Client: What are we starting from, and how does it sit?

Consultant: The target is the Cyanophage baseplate Pam3 plug gp18 domain-containing protein from Asaia, possibly just one domain of it: MTGIIPLTATPYQTLNIVLDGQNIRLDVQQRRTGVYLNVWLNDVQVVAGALALTDTYIVRAAYLGLPGDFAFIDLQGSDDPDYSGFGTRWFLFYSGA

The starting binder is a nanobody: QVQLQESGGGLVQAGGSLRLSCAASGRDFKDMDFGWYRQAPGKERELVATINKDGYAFYADSVRGRFTIARDNAKNTVYLQMNSLNPEDTAVYYCNALEQKGNPLHIDAYWGQGTQVTVSS

Backbone model:
Amino acid sequence: MTGIIPLTATPYQTLNIVLDGQNIRLDVQQRRTGVYLNVWLNDVQVVAGALALTDTYIVRAAYLGLPGDFAFIDLQGSDDPDYSGFGTRWFLFYSGA
Amino acid sequence: QVQLQESGGGLVQAGGSLRLSCAASGRDFKDMDFGWYRQAPGKERELVATINKDGYAFYADSVRGRFTIARDNAKNTVYLQMNSLNPEDTAVYYCNALEQKGNPLHIDAYWGQGTQVTVSS
């Protein structure tokens, strides 16, 4: 399964979604140094404070049991994401196995 | 190259319903992801709903339970059914298509010209 996960242009948000049959909670947080993700798989936190960089997968660790990975796609350049551009410039992409 | 044309916008009373259509021309409709975005005057454009090539849909919290995105690969058309409309839904609605080319993290985006939806109280 692949797709764009809708985000609001706000510094903090939590999403509860089903990805590849798994219950995922995703925290998306804007800090001074960038956008960070926290990920829970079936209510167990498996990723804490992963920095989102442009054009790369955020988790990069299949051994954590996640069914896939996340990346931000910059439709206007090659810069790291910022919350003010969610839904217009930076889009959270999910790619599963 | 993909071209998108929205239709179905208009004036509707609060509590009413409206169905938007996005006709896509070009190739590879079945292999693309689509979405609806909206922009109210003086506000940033926001994501409303997406639908991937397999038909899996994602919704913004503000429209979940009221709006439904759907795709018809035979007609090369994406729909947005909007129910229980309120004045806060007033905006220009844009159709968007995303096409992966080569590297899966490199995506081309195509936008329609938009269709106005106005919800009166």

Both chains are numbered sequentially, without an antibody numbering scheme. Every structure and outcome here is computed, not measured.

The binder's CDR2 lies along the target's N-terminus. Binder T50 and N52 hydrogen-bond to the backbone of target I4 and T2, respectively, and binder K53 also bonds to T2. Binder Y56 touches target M1 and bonds to the V18 backbone, while binder F58 lies against target M1, I5, P6 and L19. In CDR3, L98 meets target I4, L105 covers target D55, T56 and Y57, and I107 rests on target I73 and F93. Framework Y37 and L47 touch target F91 and P6, respectively.

Client: What does N52L do in the binder's CDR2?

Consultant: Predicted binding is weaker. Asparagine's amide bonds to the backbone of target T2. Leucine is similar in size but cannot make that bond, which may be why the complex no longer settles into a reliable arrangement.

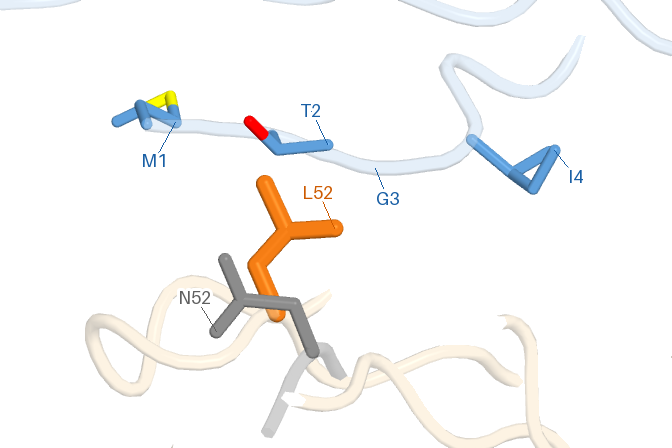
N52L beside target M1, T2, G3 and I4, with the old side chain gray, the new one orange and target residues blue. Only one of the repeated predictions is pictured each time, with dashes for its possible hydrogen bonds; only those that persist from model to model count as bonds in the text.

Client: And N52H, with L105A and I107V in CDR3?

Consultant: Predicted affinity is lower than for the start, and the binder's placement is uncertain. Histidine changes the geometry available for bonding to target T2. Alanine and valine shorten the side chains covering target D55 to Y57 and target I73 and F93. Any of the three could be responsible.

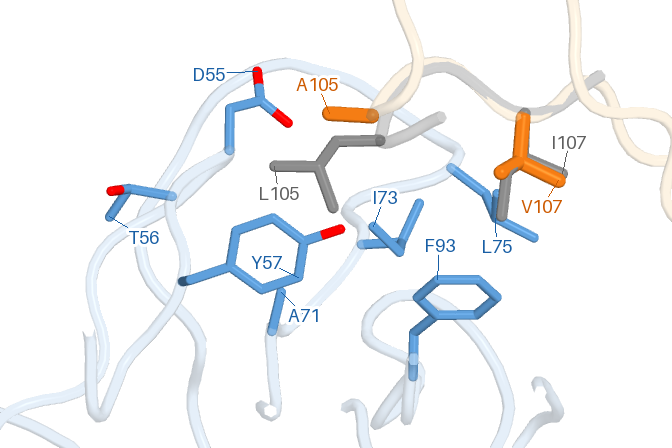
L105A and I107V laid onto the earlier design's pose, near target D55, T56, Y57, I73 and F93.

Client: What about D54E in CDR2 and L98H in CDR3?

Consultant: The pair is predicted to be beneficial, so this becomes the best design so far. Binder D54 has no consistent partner, whereas the longer glutamate reaches target M1. Histidine keeps leucine's contact with target I4. Elsewhere, binder D33 gains a hydrogen bond to target T2, and binder L47 meets target F91. The added contacts may explain the gain, but neither substitution can be credited alone.

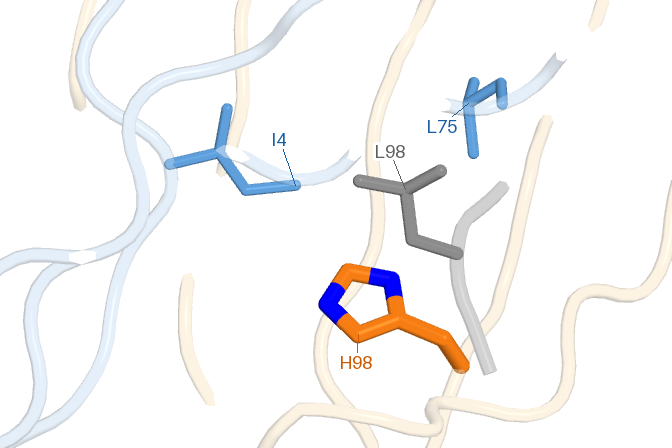
L98H with target I4 and L75.

Client: With those carried forward, how do F58I and Y59R in CDR2 fare?

Consultant: Predicted binding is much weaker, with no dependable docking. The binder's F58 ring spans target M1, I5, P6 and L19, while its Y59 only grazes P6. Isoleucine is hydrophobic but may lack the breadth to cover that patch, though the new arginine could also contribute.

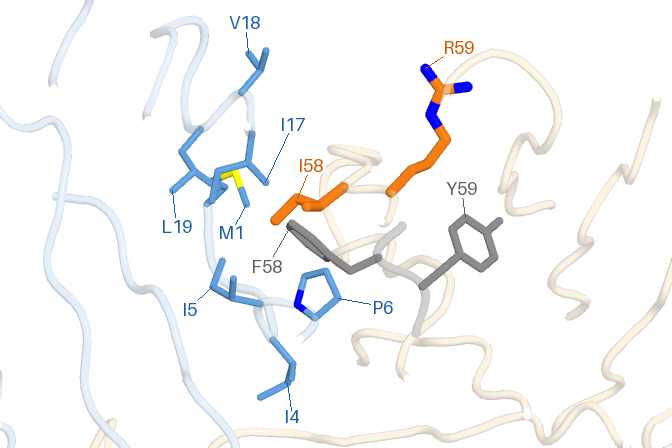
F58I and Y59R near target M1, I5, P6 and L19.

Client: Suppose we combine D33G in CDR1 with F58V and P104T?

Consultant: That is predicted to be strongly deleterious. Glycine removes the side chain bonding to target T2, valine replaces the broad ring, and threonine replaces a rigid CDR3 proline resting on target Y57. No clear binding mode emerges, and the three effects cannot be separated.

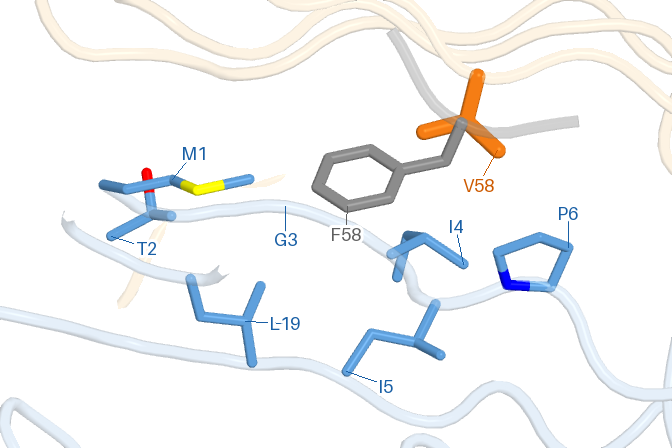
F58V facing target M1, I5, P6 and L19.

Client: And F58V with D33Y and I107Y?

Consultant: Predicted affinity falls far below the best design so far, and the interface is unresolved. Tyrosines bring bulk where aspartate bonds to target T2 and isoleucine meets target I73 and F93. Crowding is possible, but so is the loss of the binder's F58 ring, shared with the previous two designs.

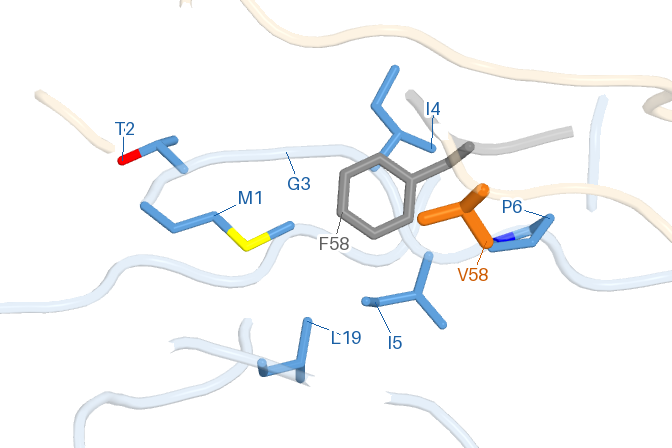
F58V near the target's M1 to P6 stretch and L19.

Client: What happens with Y56V alone, in CDR2?

Consultant: Predicted binding is stronger, making this the best design so far. By this stage the binder's tyrosine only rests against target M1, and valine does the same. A compact hydrophobic group seems sufficient beside that methionine, although the unchanged contact does not explain the improvement.

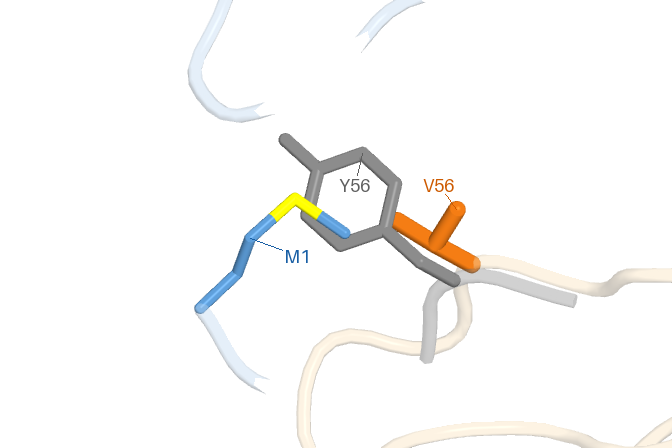
Y56V beside target M1.

Client: Keeping that, what do Q100L, G102P and I107L do to CDR3?

Consultant: Predicted affinity is higher, and all three join the best design so far. Binder Q100 touches target F93, while leucine there covers both I73 and F93. Binder I107 has by now lost its regular contacts, but leucine reaches target L75 and F93. Binder position 102 makes no lasting contact either way, though proline may stiffen the loop.

Binder H98 also picks up target F93, and binder L105 gains target I73. In exchange, binder T50 loses its bond to the target I4 backbone, binder F58 leaves target I5, and binder P104 leaves target Y57. Fuller coverage of the hydrophobic patch plausibly outweighs those losses, but the credit belongs to the group.

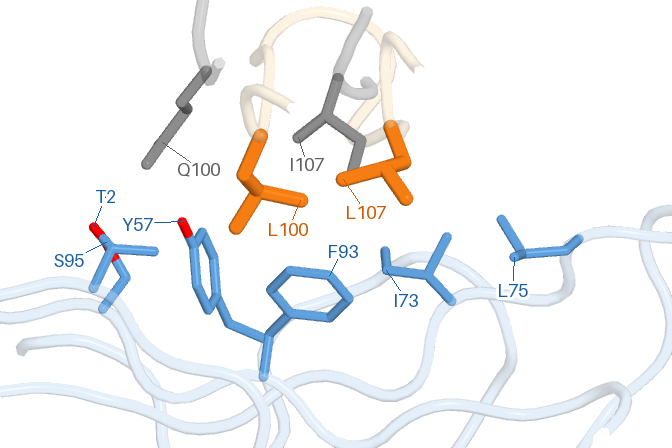
Q100L and I107L with target I73, L75 and F93.

Client: How does D33S with N52F compare?

Consultant: Predicted binding is weaker. Binder D33 now only brushes target T2, and serine brushes T2 and G3. Phenylalanine spreads over target M1 through I4 but gives up asparagine's backbone bond. Binder F58 trades target M1 and L19 for I17, and binder L107 gains target I73. The new packing apparently does not repay what is lost.

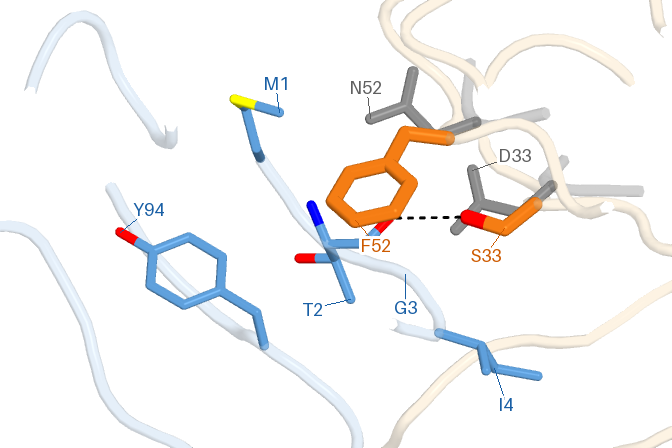
N52F and D33S along target M1, T2, G3 and I4.

Client: What about N52F with F58G and, in CDR3, H106K?

Consultant: The combination is predicted to be highly deleterious, and the binder finds no convincing position. It loses both the amide bonding to target T2 and the ring covering target M1, P6 and L19. Binder H106 has no regular partner, so the CDR2 changes are likelier causes.

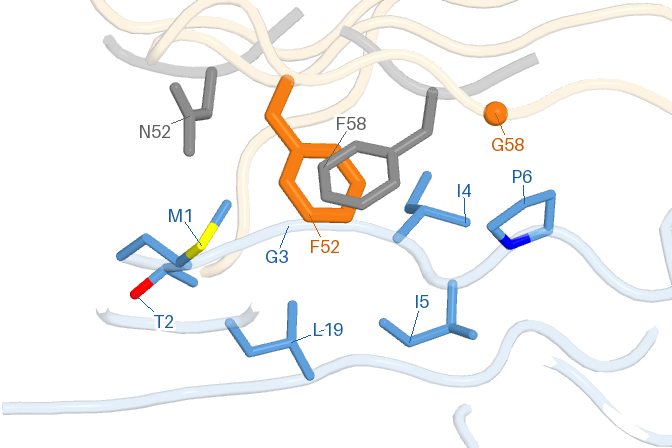
N52F and F58G with target M1 to P6 and L19.

Client: And two serines, D33S and K53S?

Consultant: Predicted affinity is much lower, with no trustworthy model of the complex. Binder D33 makes only a glancing contact with target T2, and binder K53 no longer holds the target consistently, so direct contacts do not explain the size of the drop.

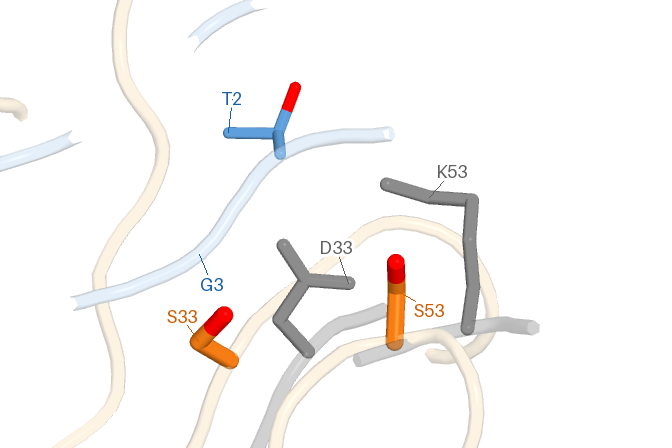
D33S and K53S near target T2 and G3.

Client: What does F58G do by itself?

Consultant: Predicted binding becomes much weaker, and the docking is uncertain. This isolates binder position 58: glycine offers no side chain to target M1, P6 and L19, and it may also loosen CDR2. The result supports the ring as an anchor.

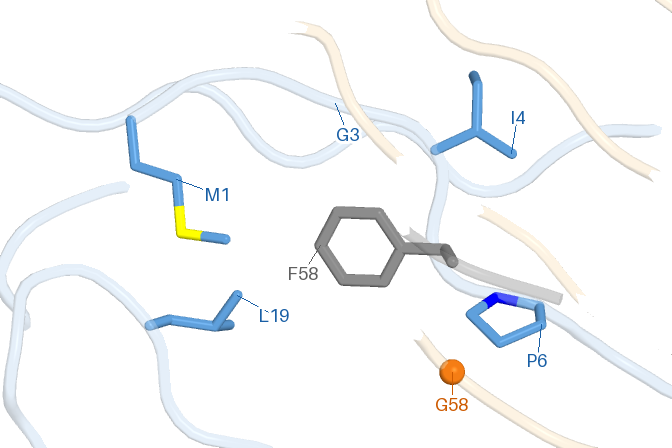
F58G opposite target M1, P6 and L19.

Client: What if F58G comes with N52F and P104T?

Consultant: Predicted affinity is lower than for the best design so far, though the drop is smaller than with F58G alone. Binder F52 covers target M1 through I4 without the backbone bond, G58 just skims target P6, and position 104 stays free of regular contacts. Binder T50 regains its bond to the target I4 backbone, and the binder's P102 backbone bonds to target Y57. Binder L105 swaps target I73 for A71, while binder L107 loses target L75. These shifts may partly compensate for the missing ring.

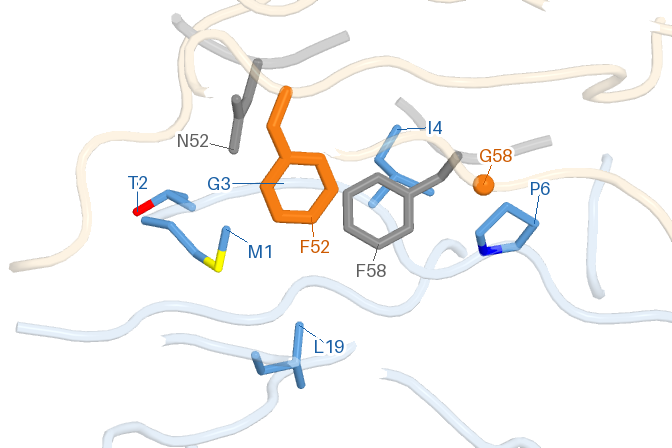
N52F and F58G near target M1, T2, G3, I4 and P6.

Client: And N52F, K53S and F58G together?

Consultant: Predicted binding is far weaker, without a well-defined complex. The bond to target T2 and the ring over target M1, P6 and L19 both go, while binder K53 has no stable contact to lose. Phenylalanine at binder position 52 is therefore no dependable stand-in for F58.

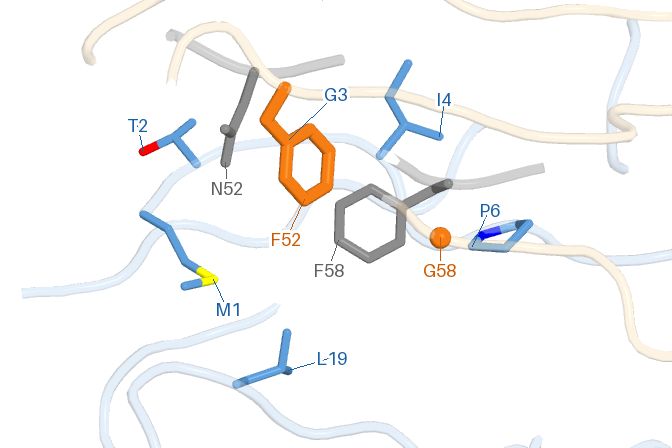
N52F and F58G beside the target's N-terminal residues and L19.

Client: How does D33S fare alone?

Consultant: It is predicted to be strongly deleterious, leaving the binder's orientation unclear. The aspartate's light touch on target T2 does not account for that. It might help organize the binder's loops, but the drop is milder when N52F accompanies it, so its role seems to depend on context.

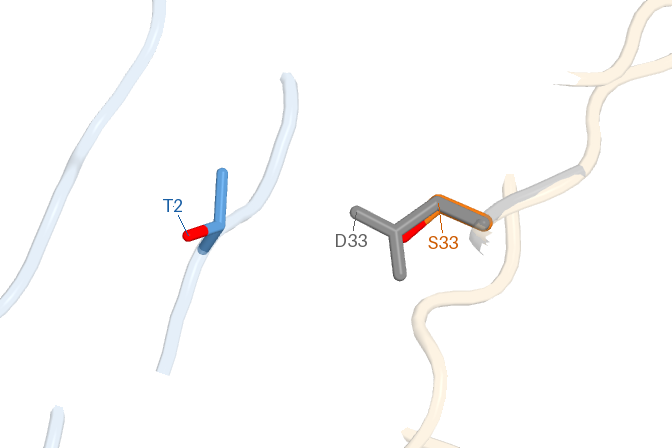
D33S laid onto the earlier design's pose, beside target T2.

Client: What about N52W, Y59I and L100F?

Consultant: Predicted affinity drops sharply, and no credible interface forms. Tryptophan replaces the small amide at the target T2 backbone, isoleucine changes a marginal contact with target P6, and phenylalanine enlarges the side chain against target I73 and F93. Either new ring might crowd the site, but none of these substitutions is isolated.

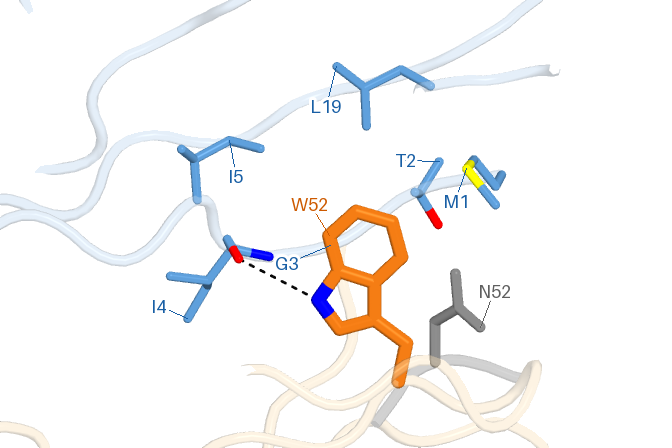
N52W near target M1, T2, G3 and I4.

Client: Which design is best overall?

Consultant: The one carrying D54E, Y56V, L98H, Q100L, G102P and I107L: QVQLQESGGGLVQAGGSLRLSCAASGRDFKDMDFGWYRQAPGKERELVATINKEGVAFYADSVRGRFTIARDNAKNTVYLQMNSLNPEDTAVYYCNAHELKPNPLHLDAYWGQGTQVTVSS

Its predicted binding is much stronger than the start's, although the modelled interface is only moderately certain.

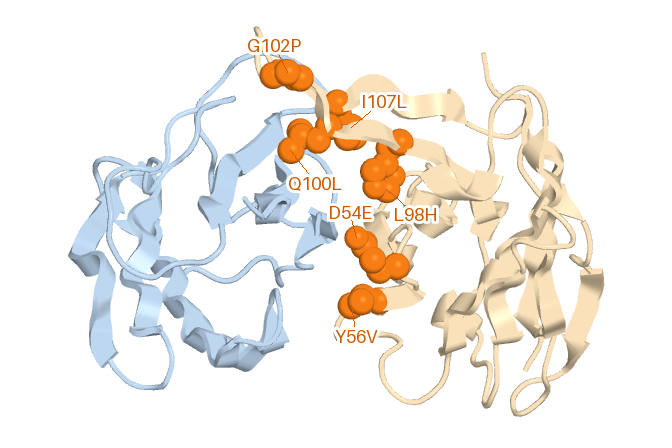
The whole final complex, with the target pale blue, the binder pale orange and side chains that differ from the start as orange spheres.

Client: So what does this target want from a binder?

Consultant: The predictions favor covering two largely hydrophobic areas while keeping a hydrogen bond to the target's backbone. Near the target's N-terminus, that means binder F58's broad ring over M1, P6 and L19, and binder N52's small amide at T2. Compact V56 and long E54 on the binder both meet target M1.

Around target I73, L75 and F93, the predictions favor leucines at binder positions 100, 105 and 107, with H98 spanning target I4 and F93, though these gains come from grouped substitutions. Framework Y37 and L47 cover target F91, framework E44 meets target T88, and framework D61 bonds to target T8.

The predictions argue against shrinking binder F58, swapping N52 for a hydrophobic or bulky residue, or replacing D33, however slight its contact looks.